Student: The binder covers a mostly helical surface, edged by loops, on a bacterial HEAT repeat domain-containing protein.

The target sequence is MARGALADLFERDDLAGLYEVAQRSPAKVIRFLVGRLYGSAEGRSPAVRALGQVVGDQSLVTEDRAVDQLRRFMWALNDESGAVPYGVPEAIGEVLVQRPELQDAFLPPLCSMLTVAEMAQTGRIERGVVWALGRVGPVVATCCPEAVAVIEQAATDHADEQTRLTAQAALQVINAR

The starting minibinder is GNYQLLQQLFRGDYYDQLVEMAKGKSLDETVELIKKLMIEDELPIPDEADIRRFARKVLRKAA

In silico complex, binder last:
């Protein structure tokens, strides 16, 4: 079965091509990439990177639209149905790297998913939050030192090896000076 | 499931447009409309039950 133009560009890892379509139709490209977060595991990491680039580019996406997208991702993480797609915390992190002006509003609630009992995430989503905070980097230590303490504990003795490794990598970035 | 995906995709003005397009349509017609829009955006198609659940929400808003 022939694939559509976005699917072909995405599978070839053609970010420049996706950007060209986003110049004309940024909402369509964002919907496509969000759909890839809910799709196969193989598409999730490239979709995270591409979402960060597209949503993070103020020539393509206004600040109001980027805020709306981040709010929708945060809402997805708080959905008690358990249908949170893997890759959403990572996508938040990638957008915040590209849009540091949004960190004051969105970094504390992301950190709360490690530090606040009612918001606490476990498993693959917890690991995704740890990864995202590492991606954002040293500002996390200023903004949310309690989250850094949780990451330090996870790096030391979290039961899941992949989460320990992710936490260790995040601390290297967060503590870099 | 993928019900959350439908909520993420059909938001704001795009949801309002879907609601307007669904006025006067049956549940089955609304399901096919949602599928068509998703295919045009090259999106994965969720389970039929999730689409029908979302279509009922759209029709309640369209009423």
């Amino acid at each position: 079965m022939a694939r559509g133009a976005l699917a072909d560009l995405f599978e070839r890892d053609d970010l420049a091509g996706l950007y060209e379509v986003a110049q004309r139709s940024p909402a369509k490209v964002i919907r496509f990439l969000v759909g890839r977060l809910y799709g196969s595991a193989e598409g999730r990491s490239p979709a995270v990177r591409a979402l960060g680039q597209v949503v993070g580019d103020q020539s393509l996406v206004t600040e109001d639209r980027a805020v709306d997208q981040l709010r929708r991702f945060m809402w997805a993480l708080n959905d008690e149905s358990g249908a949170v797609p893997y890759g959403v915390p990572e996508a938040i992190g990638e957008v915040l790297v590209q849009r540091p002006e949004l960190q004051d509003a969105f970094l504390p609630p992301l950190c709360s998913m490690l530090t606040v009992a009612e918001m606490a995430q476990t498993g693959r989503i917890e690991r995704g939050v740890v990864w995202a905070l590492g991606r954002v980097g040293p500002v996390v230590a200023t903004c949310c030192p309690e989250a850094v303490a949780v990451i330090e504990q996870a790096a030391t003795d979290h039961a899941d090896e992949q989460t320990r490794l992710t936490a260790q990598a995040a601390l290297q970035v967060i503590n870099a000076r | 499931g993928n019900y959350q995906l439908l909520q993420q995709l059909f938001r704001g003005d795009y949801y309002d447009q879907l609601v307007e397009m669904a006025k006067g349509k049956s549940l089955d017609e609304t399901v096919e409309l949602i599928k068509k829009l998703m295919i045009e955006d090259e999106l994965p198609i969720p389970d039929e039950a999730d689409i029908r659940r979302f279509a009922r929400k759209v029709l309640r808003k369209a009423a």

Tutor: All structures and effects here are predicted, and none rests on a binding measurement. Each candidate is made from the current lead, initially the starting design, and compared with it.

Student: What about leucine 5 to glutamate? Leu5, in the binder's first helix, rests against target Tyr38.

Tutor: Predicted affinity is far lower. No reliable bound arrangement emerges, but a charged group is probably a poor partner for that aromatic ring.

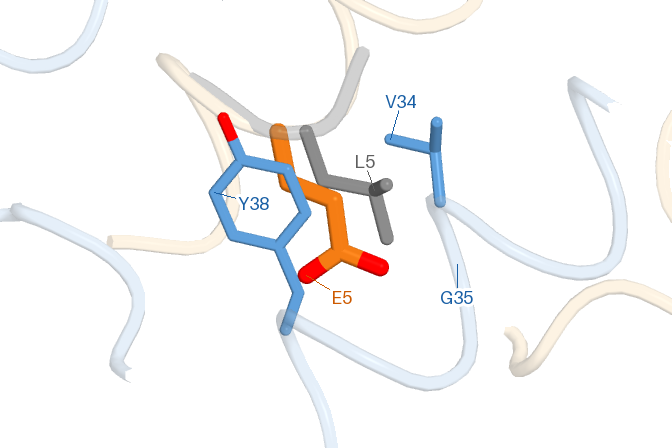
Leucine 5 to glutamate beside target Val34, Gly35 and Tyr38, with the old side chain gray, the new one orange and target residues blue. These views use one predicted model apiece and draw its polar contacts as dashes; the discussion ignores those that don't recur across predictions.

Student: Tyr14, in the binder's second helix, lies against target Arg31. What does tyrosine 14 to lysine do?

Tutor: It is predicted to impair binding. Lysine still touches Arg31, but the neighboring positive charges likely repel.

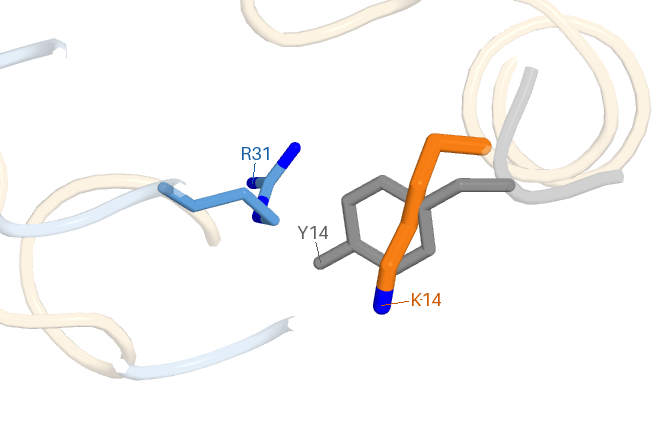
Tyrosine 14 to lysine beside target Arg31.

Student: And glutamine 8 to arginine? In the first helix, Gln8 touches target Arg72 and hydrogen-bonds to its backbone.

Tutor: This candidate scores far below the current lead. Its placement is uncertain, though repulsion from Arg72 is a plausible cause.

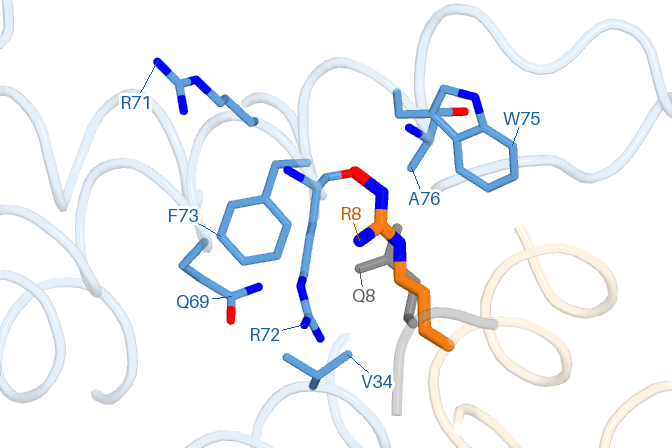
Glutamine 8 to arginine near target Gln69, Arg72, Phe73 and Trp75.

Student: Take glutamine 8 to tyrosine, leucine 9 to methionine and proline 44 to histidine together. Gln8 meets target Arg72, neighboring Leu9 touches Arg31, and the loop residue Pro44 grazes Gly35.

Tutor: Predicted binding is reduced. Tyr8 spreads across target Val34, Tyr38, Arg72, Phe73, Trp75 and Ala76, Met9 adds Val34, and His44 brushes Arg36. However, binder Gln4 loses its hydrogen bond to Tyr38, and binder Arg11 its bond to Gln69. Those losses may outweigh the added packing, but no single edit can be blamed.

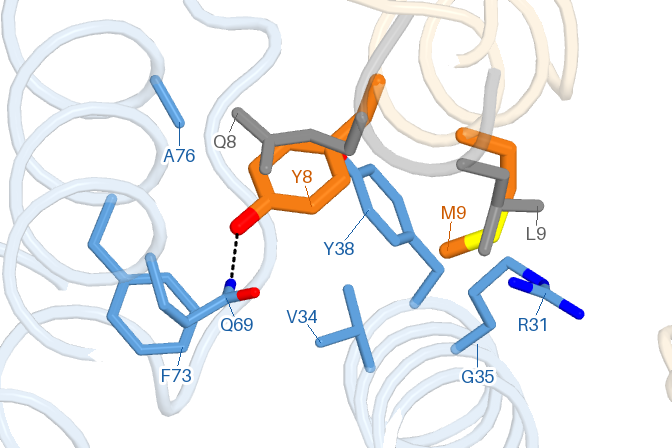
Glutamine 8 to tyrosine and leucine 9 to methionine near target Arg31, Val34, Tyr38 and Phe73.

Student: How about glutamate 40 to glutamine? Glu40, in the binder's third helix, hardly reaches target Lys28.

Tutor: Predicted binding is essentially unchanged, and the current lead stays. Glutamine is equally peripheral, so the charge seems to matter little.

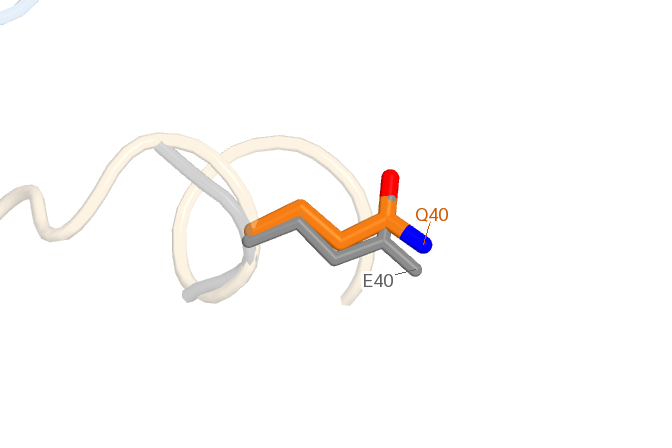
Glutamate 40 to glutamine, with no target residue near enough to draw.

Student: What happens with leucine 9 to proline, where Leu9 leans on target Arg31?

Tutor: Predicted affinity is much lower, with no dependable model of the complex. Proline lacks a backbone amide hydrogen and may distort the first helix.

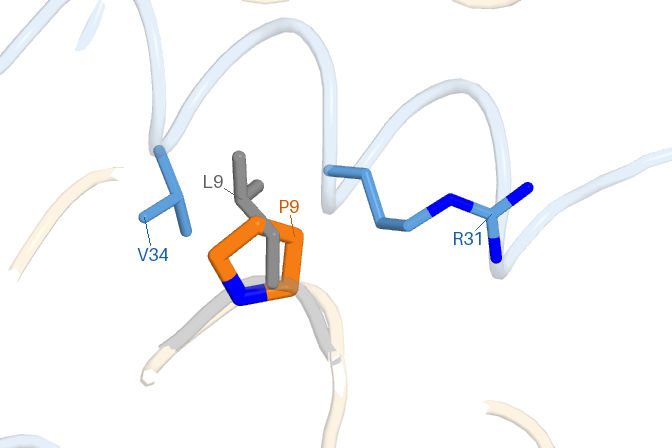
Leucine 9 to proline, overlaid on the current lead's pose near target Arg31 and Val34.

Student: Consider glutamate 42 to aspartate. From a binder loop, Glu42 touches target Gly4, Leu6 and Phe32 and hydrogen-bonds to the backbone of Ala5, Leu6 and Ala7.

Tutor: The edit is predicted to impair binding. Of those hydrogen bonds, aspartate keeps only the one to Ala7. Its charge is the same, so the shorter reach is the likely problem.

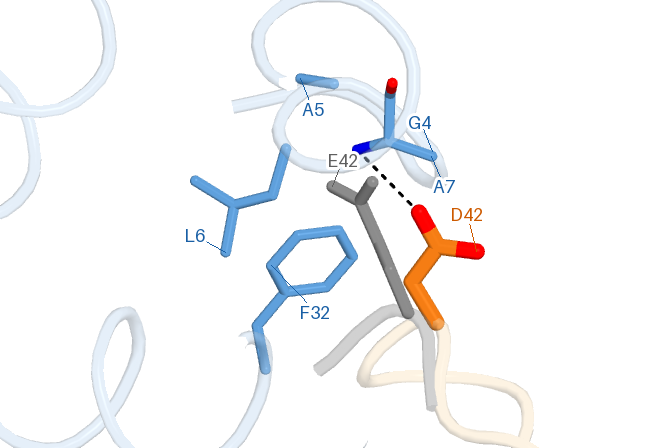
Glutamate 42 to aspartate beside target Ala5, Leu6, Ala7 and Phe32.

Student: What about leucine 9 to lysine, arginine 11 to glutamine and glutamate 42 to tryptophan? Leu9 touches target Arg31, and Glu42 holds that backbone stretch. Arg11, in a loop, forms a salt bridge with Asp68, hydrogen-bonds to Gln69 and lies against Arg72.

Tutor: Together they score far below the current lead, and the binder finds no convincing position. Lysine may repel Arg31, and tryptophan cannot accept glutamate's hydrogen bonds, but the effects are inseparable.

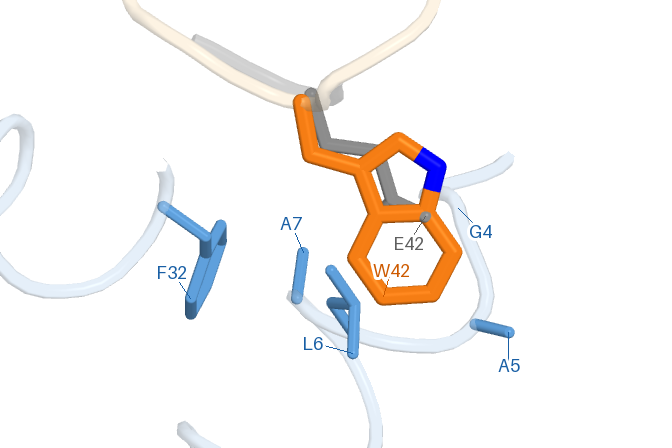
Glutamate 42 to tryptophan, overlaid on the current lead's pose near target Ala5, Leu6, Ala7 and Phe32.

Student: Suppose we combine glutamine 8 to arginine, arginine 11 to valine and glutamate 42 to aspartate. The old residues bond to target Arg72, to Asp68 and Gln69, and to Ala5 through Ala7, respectively.

Tutor: Predicted binding is sharply reduced, leaving no trustworthy contacts. Arg8 and Asp42 are each unfavorable alone, so this says little about valine.

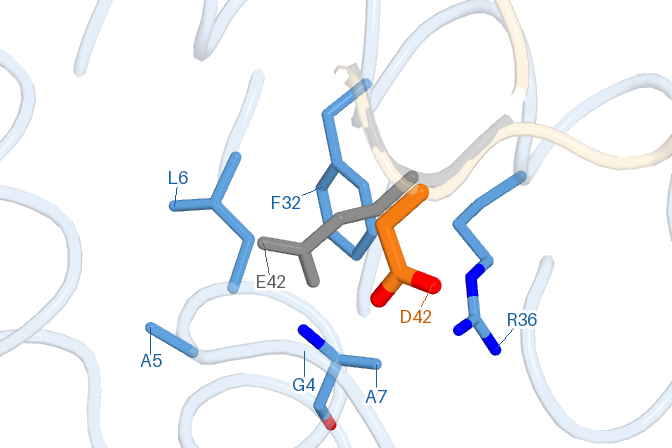
Glutamate 42 to aspartate, overlaid on the current lead's pose near target Ala5, Ala7, Phe32 and Arg36.

Student: Binder Leu43, in a loop, nestles against target Phe32. How does leucine 43 to glutamate fare?

Tutor: It is predicted to impair binding severely. The binding geometry is unresolved, but this nonpolar spot probably tolerates a charge poorly.

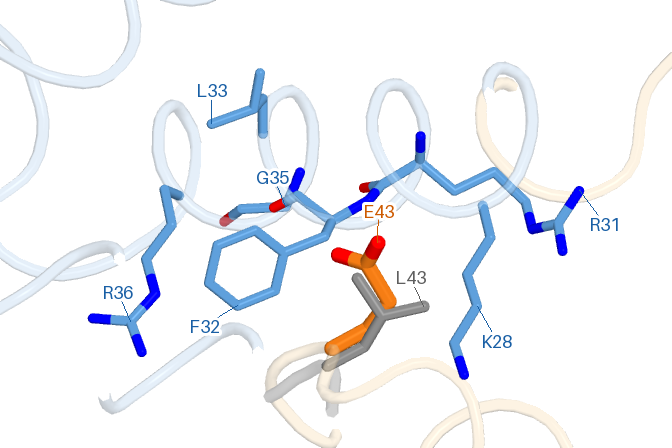
Leucine 43 to glutamate, overlaid on the current lead's pose near target Arg31, Phe32 and Gly35.

Student: And glutamine 4 to valine, leucine 5 to isoleucine and arginine 11 to methionine? Gln4, in the first helix, hydrogen-bonds to target Tyr38, Asp79 and the Ala76 backbone. Leu5 touches Tyr38, and Arg11 bonds to Asp68 and Gln69.

Tutor: Predicted affinity is lower. Val4 and Ile5 still touch Tyr38, and Met11 meets Gln69 and Arg72, but the polar bonds from positions 4 and 11 vanish. Losing Gln4's network may contribute, though it is not isolated here.

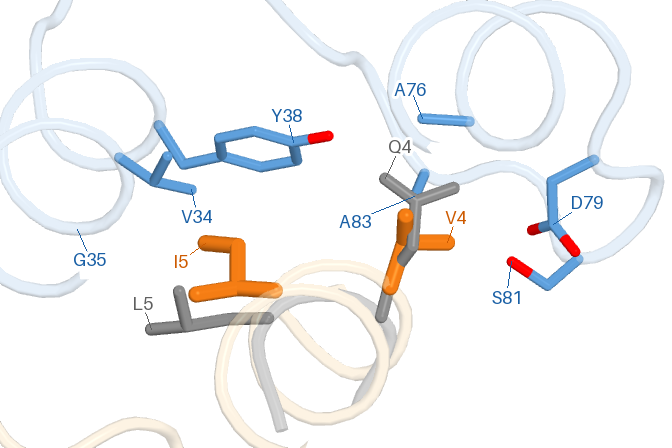
Glutamine 4 to valine and leucine 5 to isoleucine near target Tyr38, Ala76, Asp79 and Ala83.

Student: What does glutamine 8 to methionine do, given Gln8's packing and hydrogen bond with target Arg72?

Tutor: It is predicted to improve binding, and this candidate becomes the current lead. Met8 touches target Tyr38, Arg72 and Phe73, and its backbone hydrogen-bonds to Arg72. A flexible, uncharged chain seems to suit this aromatic patch, without arginine's charge or tyrosine's rigid bulk.

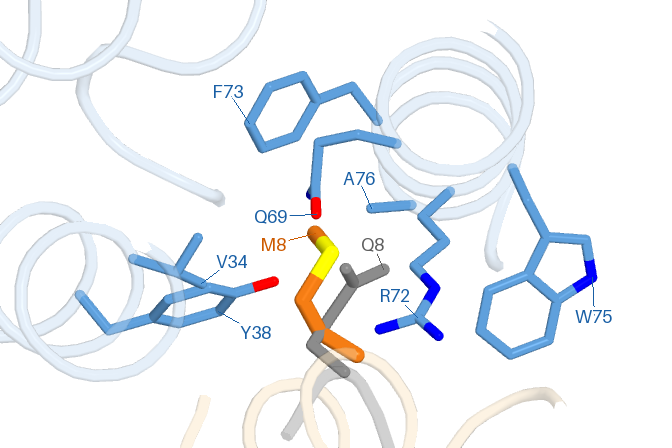
Glutamine 8 to methionine among target Tyr38, Arg72, Phe73 and Trp75.

Student: Binder Asp41, in the third helix, forms a salt bridge with target Arg31. What about aspartate 41 to asparagine?

Tutor: Predicted binding is greatly reduced. Asparagine keeps only a hydrogen bond to Arg31, and binder Glu40 loses a backbone hydrogen bond to target Lys28. The side chains are similar in size, which points to the missing charge.

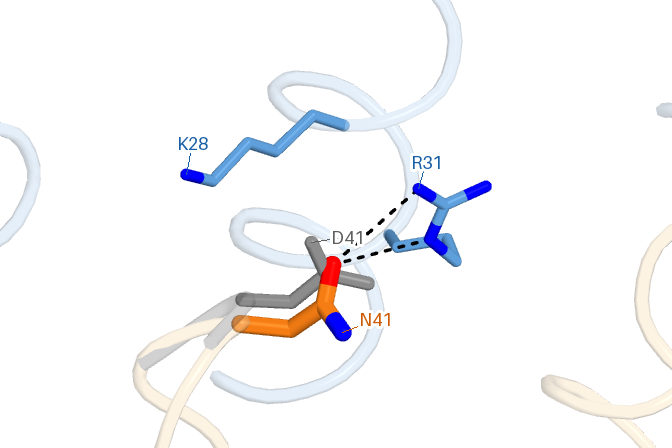
Aspartate 41 to asparagine beside target Lys28 and Arg31.

Student: Take arginine 11 to serine, methionine 21 to glutamine and leucine 43 to valine. In the current lead, Arg11 presses against the similarly charged target Arg72, Met21 in the second helix has no lasting target contact, and Leu43 touches Phe32.

Tutor: This candidate scores above the current lead and replaces it, carrying all three edits forward. Ser11 hydrogen-bonds to Arg72, Val43 touches Gly35, and Gln21 stays off the interface. The backbone of binder Leu9 also gains a hydrogen bond to Arg31. Relieved repulsion is plausible, but the credit cannot be divided.

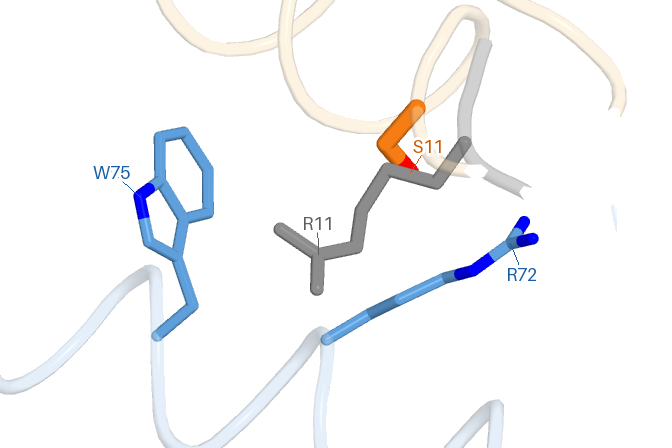
Arginine 11 to serine beside target Arg72 and Trp75.

Student: With Leu9 touching target Arg31 and making that backbone bond, what about leucine 9 to phenylalanine?

Tutor: Predicted affinity is lower. Phe9 still touches Arg31 but loses the hydrogen bond, while binder Ser11 gains packing with Arg72 and Asp41 a salt bridge with Lys28. The ring may be too bulky, though the contacts do not establish that.

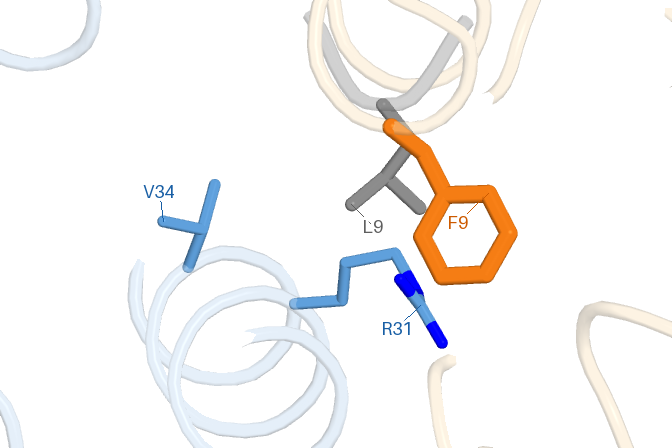
Leucine 9 to phenylalanine near target Arg31 and Val34.

Student: And leucine 9 to isoleucine, starting from those same Arg31 contacts?

Tutor: Predicted binding is improved, making this the current lead. Ile9 touches Arg31, and binder Met8 now reaches Trp75. The lost backbone bond and the gains at Ser11 and Asp41 match the phenylalanine candidate, so they cannot explain the difference. Isoleucine's compact shape may simply fit better.

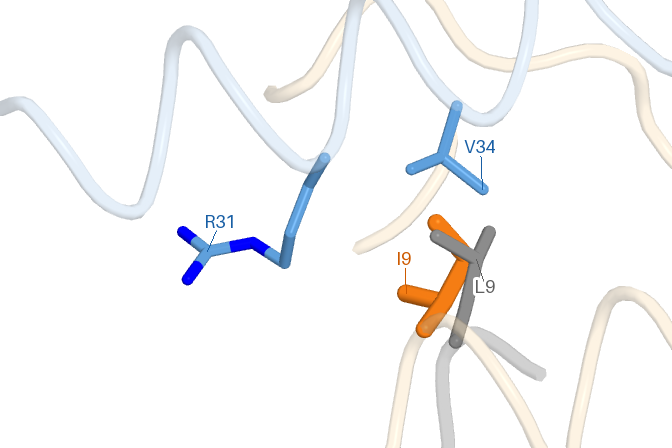
Leucine 9 to isoleucine near target Arg31 and Val34.

Student: Which design is best overall?

Tutor: The one carrying Met8, Ile9, Ser11, Gln21 and Val43. Its predicted affinity is far higher than the starting design's, and its interface is modelled with confidence.

Its sequence is GNYQLLQMIFSGDYYDQLVEQAKGKSLDETVELIKKLMIEDEVPIPDEADIRRFARKVLRKAA

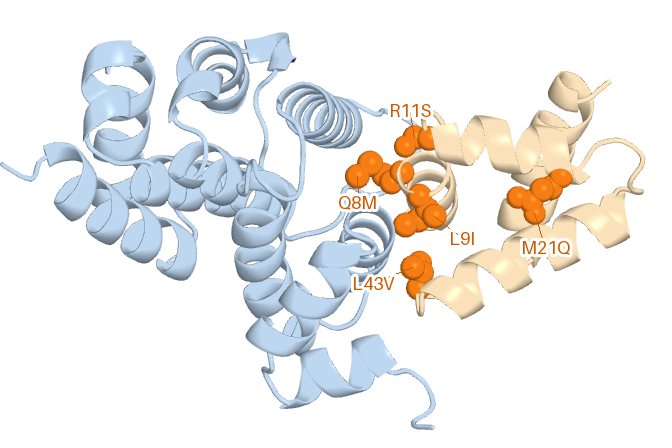
The final complex, with the target pale blue, the binder pale orange and side chains differing from the start as orange spheres.

Student: What does this target want from a binder?

Tutor: The predictions favor nonpolar side chains on the first helix: Leu5 against target Tyr38, flexible Met8 among Val34, Tyr38, Phe73 and Trp75, and compact Ile9 against Arg31. They favor negative Asp41 pairing with target Lys28 and Arg31, Tyr14 alongside Arg31, and Glu42 long enough to reach the backbone of Ala5 through Ala7.

Binder Gln4 bonding to Tyr38 and Asp79, small polar Ser11 beside Arg72, and nonpolar Val43 against Gly35 also appear suitable, though that evidence comes from combined edits.

The predictions argue against positive charge at binder positions 8 and 14, negative charge at 5 and 43, proline or phenylalanine at 9, neutralizing Asp41 and shortening Glu42.